Engineer: The target is a response regulatory domain-containing protein from Bacteroidota: MNARKKILVVDDNSIHLFLIQSILLDKNYDVTVADHPQKAVELVKQNEYHLIILDIMMPDMDGFQFLDFKNTLELNKNTPVIIVSAKTDSWSIKSAFDKGASDYITKPIENEIVVRKVRDILRKH

The starting nanobody, numbered sequentially along its chain, is: QVQLVESGGGLVQAGGSLRLSCTASGYTGSINVMAWYRQAPGKERELVAAIFNDGQTNYADSVKGRFTISRDNTKNTVSLQMDSLKPEDTAVYYCNALIVYPRTGRAGSFWGQGTQVTVSS

The two are predicted to dock like this:
């Protein structure tokens, strides 16, 4: 039996965290959550993840600032990131990919989309 | 071992009320969210209501205004008051707890065995 894939979920919205956690735990992933940016920074400095799911609209730290920080770390610089955002315009989506996101999920959070995108990313890595 | 024990299911006439209860025991972390899900035969399990440590609640649109989730942290008990019941509410109702371990942030999900709710027309 292989070890479960480790996923870090970063979002300051408790309802979004609950929904994503529940979807991923139902699929038997190893889920860690950070509900504020400082916790996420501590976790990525100390632990290697297979995937990070990141809300870019946190009040204390722009999610792109977190992504830039992660990319400086040897431990997680190659870890894929899925951005979660309410923004659907092509500029916002392109900007996320230009800044190193591996994929993008628009709100509202839907079970089938989360499951598919997570599975597809983890298969490539 | 984490255990969730549900009670309060049964048969009720449309327009009636039931109160479900779930008590959690055997855990070592903190319970971040307690929730009720339901599953009708041949359908996927769906979230009905959730309550967070800070008292914030979330409800499925189909039950807003009719169901109320509440939590007693002293007894580690979550309750679902179900009013104005409809035949469409017929399902097995499951209690769920999400536990986040504070030092590591790791999350676990634990389920009760379910309680049947049947609403006759």
């Amino acid at each position: 039996m292989n070890a479960r894939k480790k996923i870090l979920v970063v979002d300051d919205n408790s309802i979004h965290l609950f929904l994503i956690q529940s979807i991923l735990l139902d699929k038997n992933y190893d889920v860690t959550v950070a509900d504020h940016p400082q916790k996420a920074v501590e976790l990525v400095k100390q632990n290697e993840y297979h995937l990070i799911i990141l809300d870019i609209m946190m009040p204390d730290m722009d999610g792109f600032q977190f992504l830039d920080f992660k990319n400086t770390l040897e431990l997680n610089k190659n870890t894929p990131v899925i951005i979660v955002s309410a923004k659907t315009d092509s500029w916002s989506i392109k900007s996320a990919f230009d800044k190193g996101a591996s994929d993008y999920i628009t709100k509202p959070i839907e079970n089938e989309i989360v499951v598919r995108k997570v599975r597809d990313i983890l298969r490539k890595h | 071992q984490v255990q969730l024990v549900e009670s309060g299911g049964g048969l009720v006439q449309a327009g009636g009320s039931l109160r479900l209860s779930c008590t959690a025991s055997g855990y070592t972390g903190s319970i971040n969210v307690m929730a009720w899900y339901r599953q009708a035969p041949g359908k996927e399990r769906e979230l009905v209501a959730a309550i967070f440590n800070d008292g914030q609640t979330n409800y499925a649109d189909s039950v807003k205004g009719r169901f109320t989730i509440s939590r007693d942290n002293t007894k580690n008990t979550v309750s679902l008051q179900m009013d104005s019941l409809k035949p469409e509410d017929t399902a097995v109702y499951y209690c769920n707890a999400l536990i986040v371990y504070p030092r590591t942030g790791r999350a676990g999900s634990f389920w009760g065995q379910g309680t049947q709710v049947t609403v006759s027309s």

Analyst: All structures and binding effects here are computed, not measured.

Engineer: What is the expected effect of Q56M/L98W on binding?

Analyst: It is likely impaired relative to the starting design, our first reference. The binder's Leu98, in CDR3, rests against the target's Phe18 and Gln21, while Gln56 in CDR2 grazes target Ser14. The variant has no reliable placement. Tryptophan may be too bulky there, but the two changes cannot be separated.

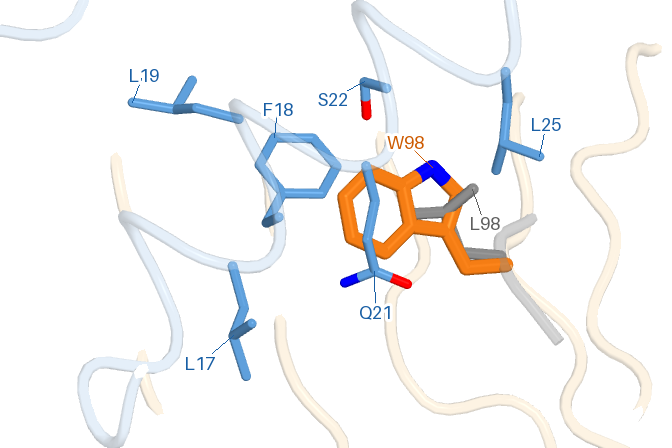
L98W overlaid on the reference pose near target Phe18 and Gln21, with the old side chain gray, the new one orange and target residues blue. In every panel, a dashed line is a polar contact in that particular model; the discussion ignores those that don't recur across predictions.

Engineer: Would L98Y/S109D make the binder hold on more firmly?

Analyst: No, less firmly, by prediction, and its position is again uncertain. Tyrosine puts another large ring at 98. In CDR3, Ser109 lies against the target's Leu25, so aspartate could bring a charge beside a greasy side chain and near the target's acidic Asp26.

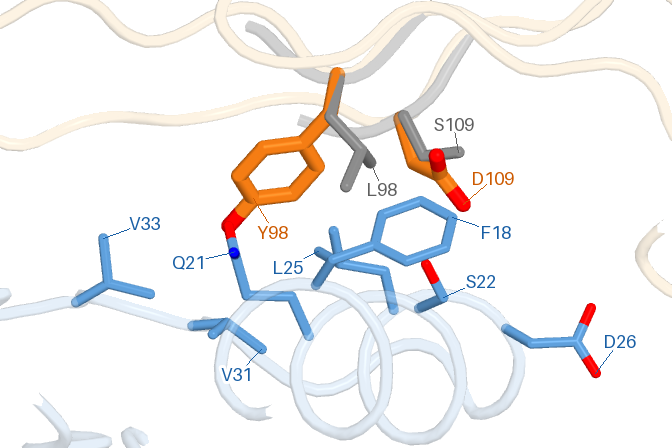
L98Y/S109D overlaid on the reference pose near target Phe18, Gln21, Leu25 and Asp26.

Engineer: How does L98I/G105L alter recognition of the target?

Analyst: Predicted recognition improves greatly, and this becomes the reference. Ile98 keeps the Phe18 contact, though not the one with Gln21. In CDR3, Gly105 offers only a backbone hydrogen bond to target Val33; Leu105 retains it and also leans on target Lys39, probably along its hydrocarbon stem. Either change could supply the gain.

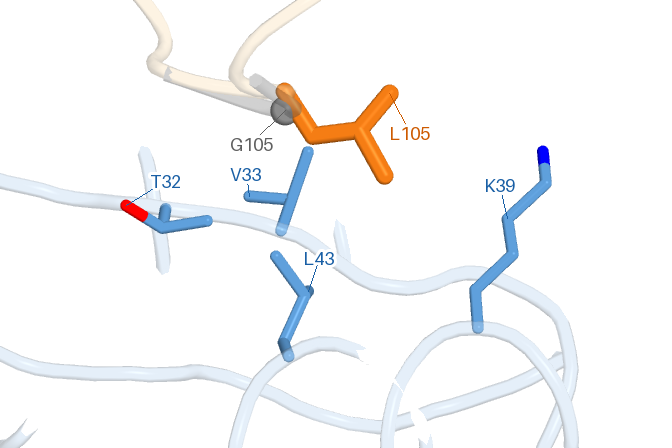
G105L beside target Thr32, Val33, Lys39 and Leu43.

Engineer: Does V33T/I98L make it a weaker binder?

Analyst: Yes, much weaker in the model, with no dependable pose. The binder's own Val33, in CDR1, and Ile98 both touch target Phe18. Threonine is shaped like valine but presents a hydroxyl to that nonpolar ring, and restoring leucine may undo part of the previous gain.

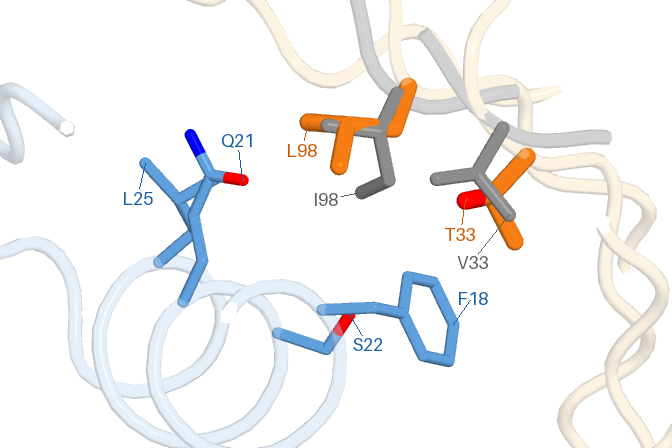
V33T/I98L near target Phe18, Gln21, Ser22 and Leu25.

Engineer: Where does A50I/A107S rank against the reference?

Analyst: Far below it in predicted binding, and the complex is poorly defined. The binder's Ala50, in CDR2, also meets Phe18, and isoleucine may crowd the ring. Ala107 in CDR3 forms a backbone hydrogen bond with target Val31. Serine could make that too, but its contacts cannot be read here.

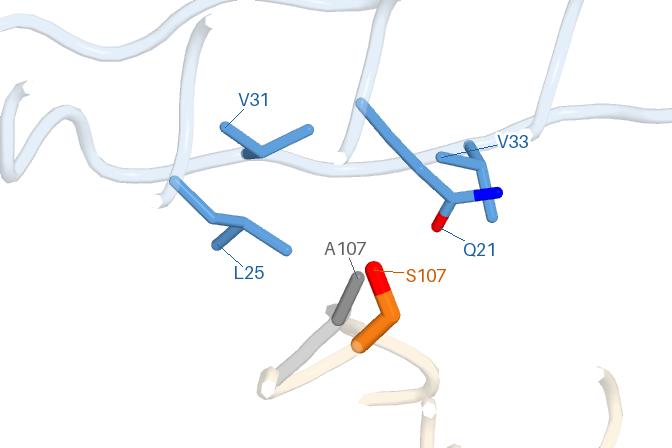
A107S overlaid on the reference pose near target Gln21, Leu25 and Val31.

Engineer: Is V100I/L105I enhancing, neutral or detrimental?

Analyst: Strongly detrimental to predicted affinity, leaving no trustworthy pose. Val100 in CDR3 sits against target Val33, the residue whose backbone pairs with Leu105. Both replacements stay hydrophobic, so shape is the likelier problem: one adds a carbon, and the other moves a branch next to the backbone.

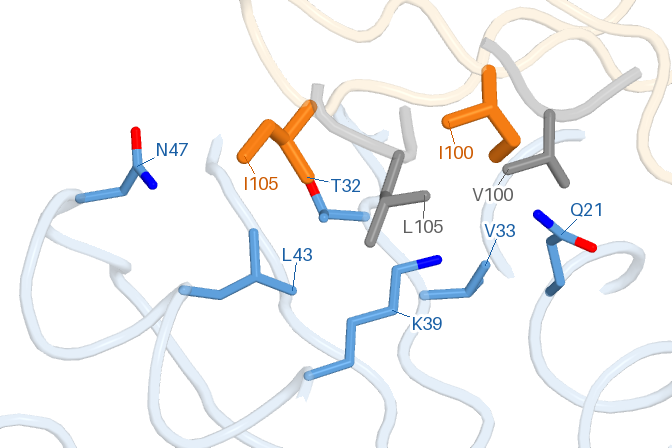
V100I/L105I near target Val33, Lys39 and Leu43.

Engineer: What is the outlook for L105Y/A107M?

Analyst: Binding is likely much impaired, and the model cannot settle on an arrangement. Binder residues 105 and 107 pair with the backbone of target Val33 and Val31, along the edge of a strand. Larger side chains might prevent the close approach those hydrogen bonds need.

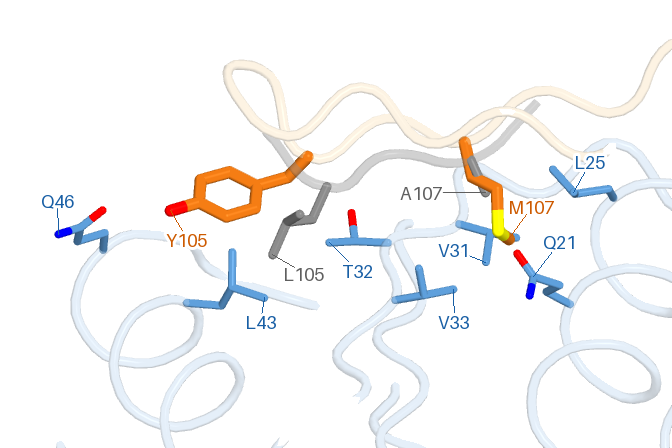
L105Y/A107M overlaid on the reference pose near target Leu25, Val31, Val33 and Leu43.

Engineer: With N58T/G108L, would the grip be firmer?

Analyst: No, it is predicted to be looser. Asn58 in CDR2 lies against target Ile15, which the shorter threonine only brushes. In CDR3, Leu108 skims target Leu25 just as glycine does. One contact thins out, and the added hydrophobic bulk finds no real partner.

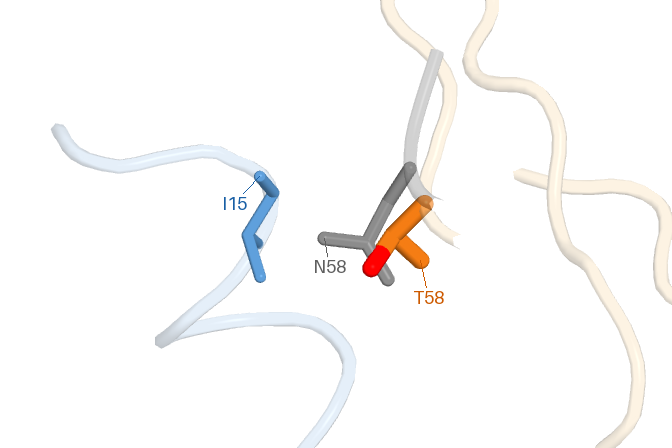
N58T beside target Ile15.

Engineer: What does N53S/G108E do to recognition?

Analyst: It worsens sharply in the prediction, and the pose becomes uncertain. Asn53 in CDR2 has no lasting target contact, and Gly108 is only at the fringe of Leu25. These contacts do not explain so large a drop.

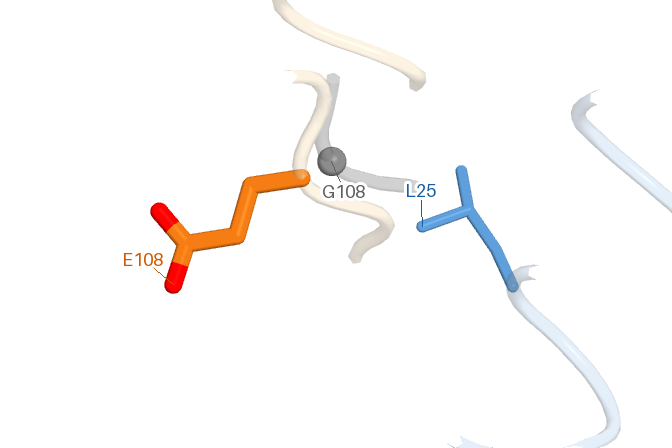
G108E beside target Leu25.

Engineer: Is the binder weaker with L105I/A107M?

Analyst: Yes, it is expected to be far weaker, with no credible placement. Each change has now appeared in two unfavorable pairs, though never alone. Isoleucine may fit Lys39 less well than leucine, or methionine may be too long to sit beside the Val31 backbone bond.

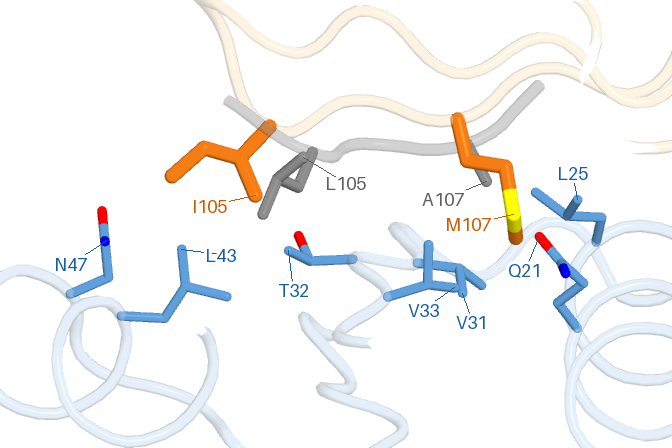
L105I/A107M overlaid on the reference pose near target Leu25, Val31, Val33 and Leu43.

Engineer: How should R106Q/A107S be ranked?

Analyst: Below the reference, as computed. Ser107 keeps the Val31 backbone bond, adds a hydrogen bond to target Gln21, and nestles against Gln21 and Leu25. But Arg106 in CDR3 gives up its salt bridge to target Asp30 for glutamine's neutral hydrogen bond. Losing that charge pair plausibly outweighs the new contacts.

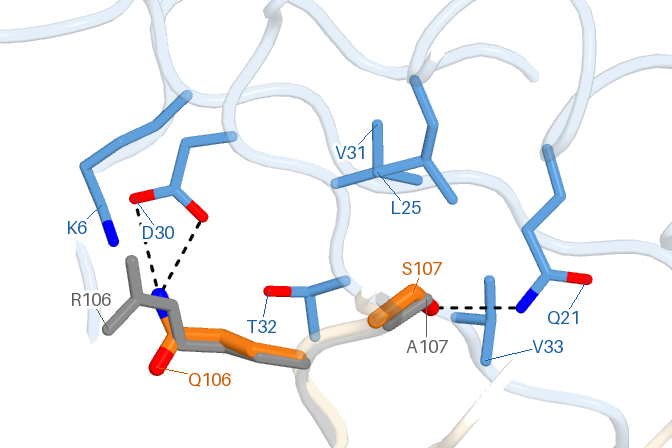
R106Q/A107S near target Gln21, Leu25, Asp30 and Val31.

Engineer: How would you classify I99V/A107S?

Analyst: Enhancing for predicted affinity, so it becomes the reference. With Arg106 left in place, Ser107 hydrogen-bonds to Gln21, touches Leu25 and Val31, and preserves the backbone pairing. A small hydroxyl seems to suit this partly polar spot. Neither residue at CDR3 position 99 steadily contacts the target, though valine could help indirectly.

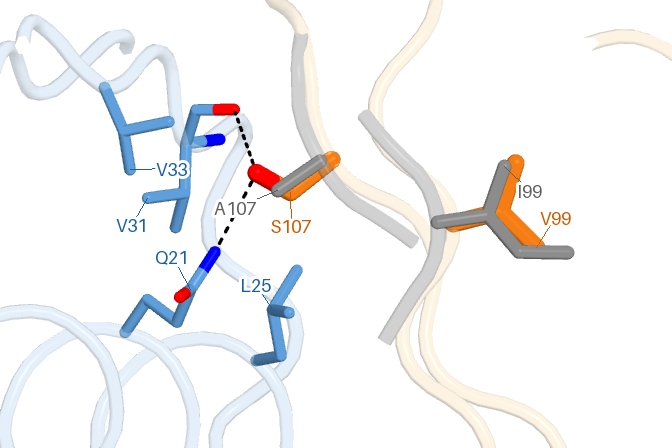
I99V/A107S near target Gln21, Leu25, Val31 and Val33.

Engineer: What should we expect from A35T/G108P?

Analyst: Binding is likely far poorer, with no well-defined complex. The binder's Ala35, in CDR1, lightly touches Phe18, and threonine brings bulk and polarity toward that ring. Proline at 108, at the margin of Leu25, restricts the backbone and could distort the neighboring strand pairing.

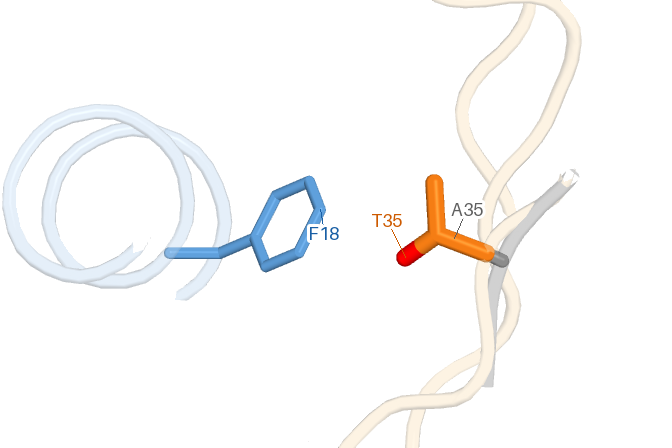
A35T overlaid on the reference pose beside target Phe18.

Engineer: Would A50Y/R106S hold the target more tightly?

Analyst: No, much less tightly in the prediction, and no pose is convincing. Tyrosine puts a large ring where little Ala50 meets Phe18. Serine cannot replace the salt bridge to Asp30, although it removes a positive charge near target Arg4. Both crowding and the lost bridge may contribute.

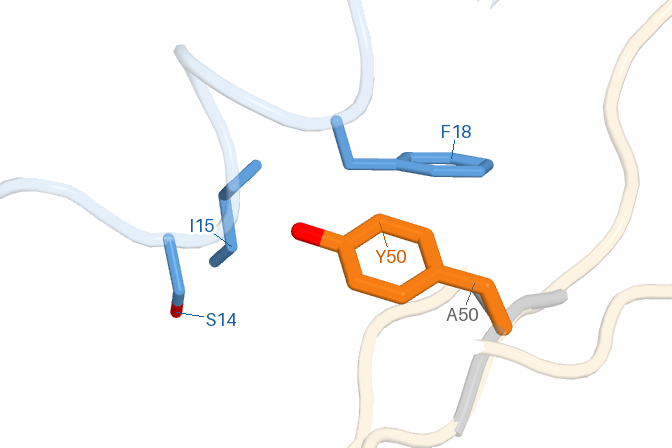
A50Y overlaid on the reference pose near target Ser14, Ile15 and Phe18.

Engineer: How is recognition affected by Q56L/N58Y?

Analyst: It is predicted to improve, making this the reference. Until this change, the binder's Gln56 hydrogen-bonds to target Ser14, and both it and Asn58 touch Ile15. Leu56 and Tyr58 keep the Ile15 contacts, while the hydrogen bond goes. Leucine and an aromatic ring probably cover this hydrophobic residue better than two amides.

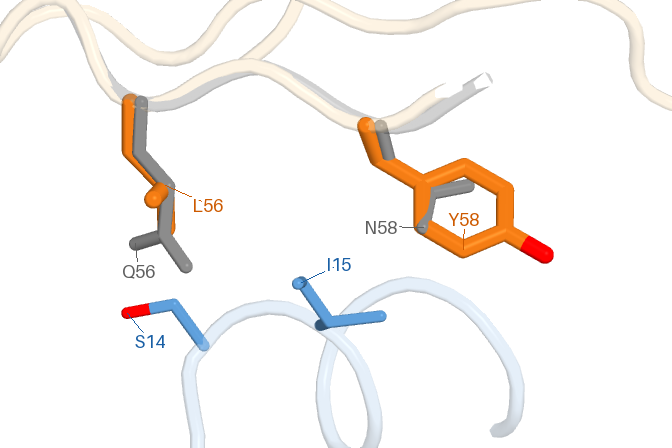
Q56L/N58Y beside target Ser14 and Ile15.

Engineer: Does I98L/L105G weaken binding?

Analyst: Yes, substantially, according to the model. Leu98 touches Phe18 and Gln21, as Ile98 does in this reference. Gly105 keeps the backbone bond to target Val33 but loses Lys39, and the salt bridge from framework Arg45 to target Asp26 disappears. Reverting both positions supports the pair's value, with the clearer local loss at 105.

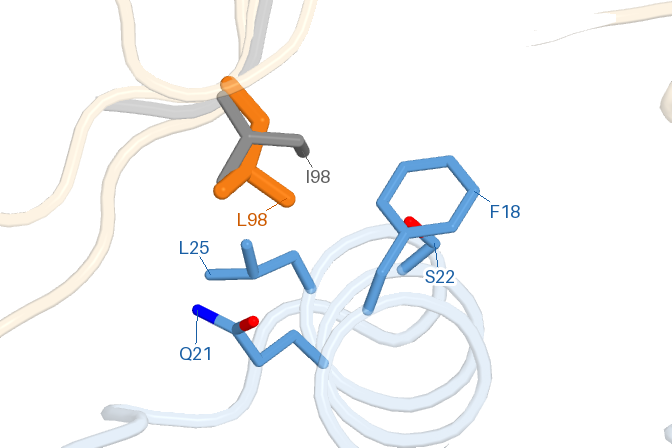
I98L near target Phe18, Gln21, Ser22 and Leu25.

Engineer: Where does N53S/G108E stand against the current reference?

Analyst: About level in predicted binding, so the reference stays. Ser53 makes no lasting contact and Glu108 only skims Leu25. Elsewhere, Ile98 gains contact with Leu25 and Ser107 with Gln21, to no net benefit. The same pair fares far worse in the earlier background, so the intervening changes may make the interface more tolerant.

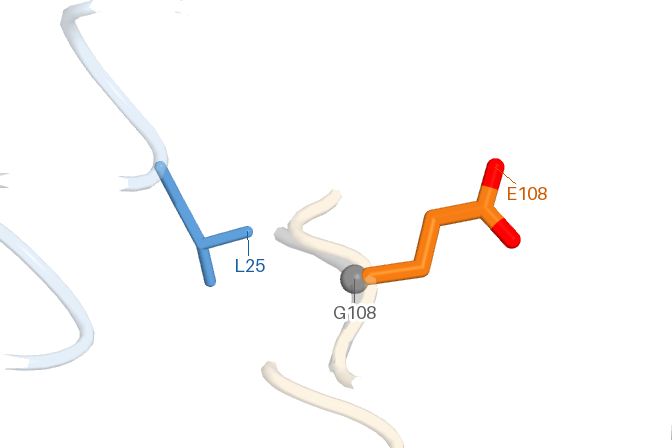
G108E beside target Leu25.

Engineer: Does F52Y/Y58F count as enhancing, neutral or detrimental?

Analyst: Strongly detrimental, by prediction. In CDR2, Tyr52 touches target Ser14, Ile15 and Phe18 just as Phe52 does, but Phe58 loses steady contact with Ile15. Ile98 picks up Leu25 without compensating. The added hydroxyl at 52 may be awkward in this largely nonpolar patch, or the missing one at 58 may help position that ring.

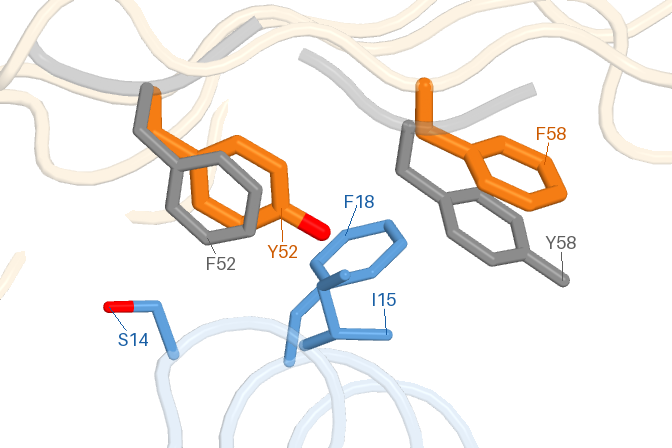
F52Y/Y58F near target Ser14, Ile15 and Phe18.

Engineer: Which design comes out best overall?

Analyst: The one carrying Q56L/N58Y/L98I/I99V/G105L/A107S, which has a confidently modelled interface and far better predicted binding than the start: QVQLVESGGGLVQAGGSLRLSCTASGYTGSINVMAWYRQAPGKERELVAAIFNDGLTYYADSVKGRFTISRDNTKNTVSLQMDSLKPEDTAVYYCNAIVVYPRTLRSGSFWGQGTQVTVSS

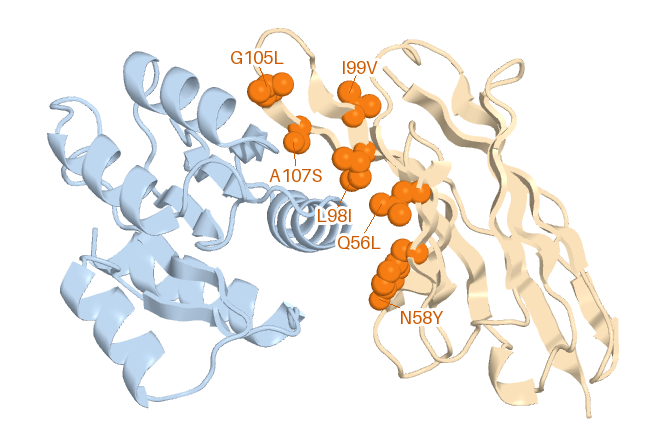
The final complex, with the target pale blue, the binder pale orange and side chains that differ from the start as orange spheres.

Engineer: What does this target want from a binder?

Analyst: The predictions favor a close hydrophobic fit around its helical Phe18, supplied by the binder's Val33, framework Leu47, Ala50, Phe52 and Ile98. Next door, target Ile15 is well served by Leu56 and Tyr58 alongside Phe52.

They also favor CDR3 pairing with the target's strand at Val31 and Val33, supported by binder Val100. Leucine at 105 reaches Lys39, serine at 107 hydrogen-bonds to Gln21, and Ser107 and Ser109 both meet Leu25. Arginines at 45 and 106 complement the target's Asp26 and Asp30.

The changes to avoid appear to be large rings at 98, extra bulk at 50, added hydroxyls around Phe18, loss of Arg106, replacement of Leu105 and methionine at 107. Because every design changes two residues, these preferences for single positions remain inferences.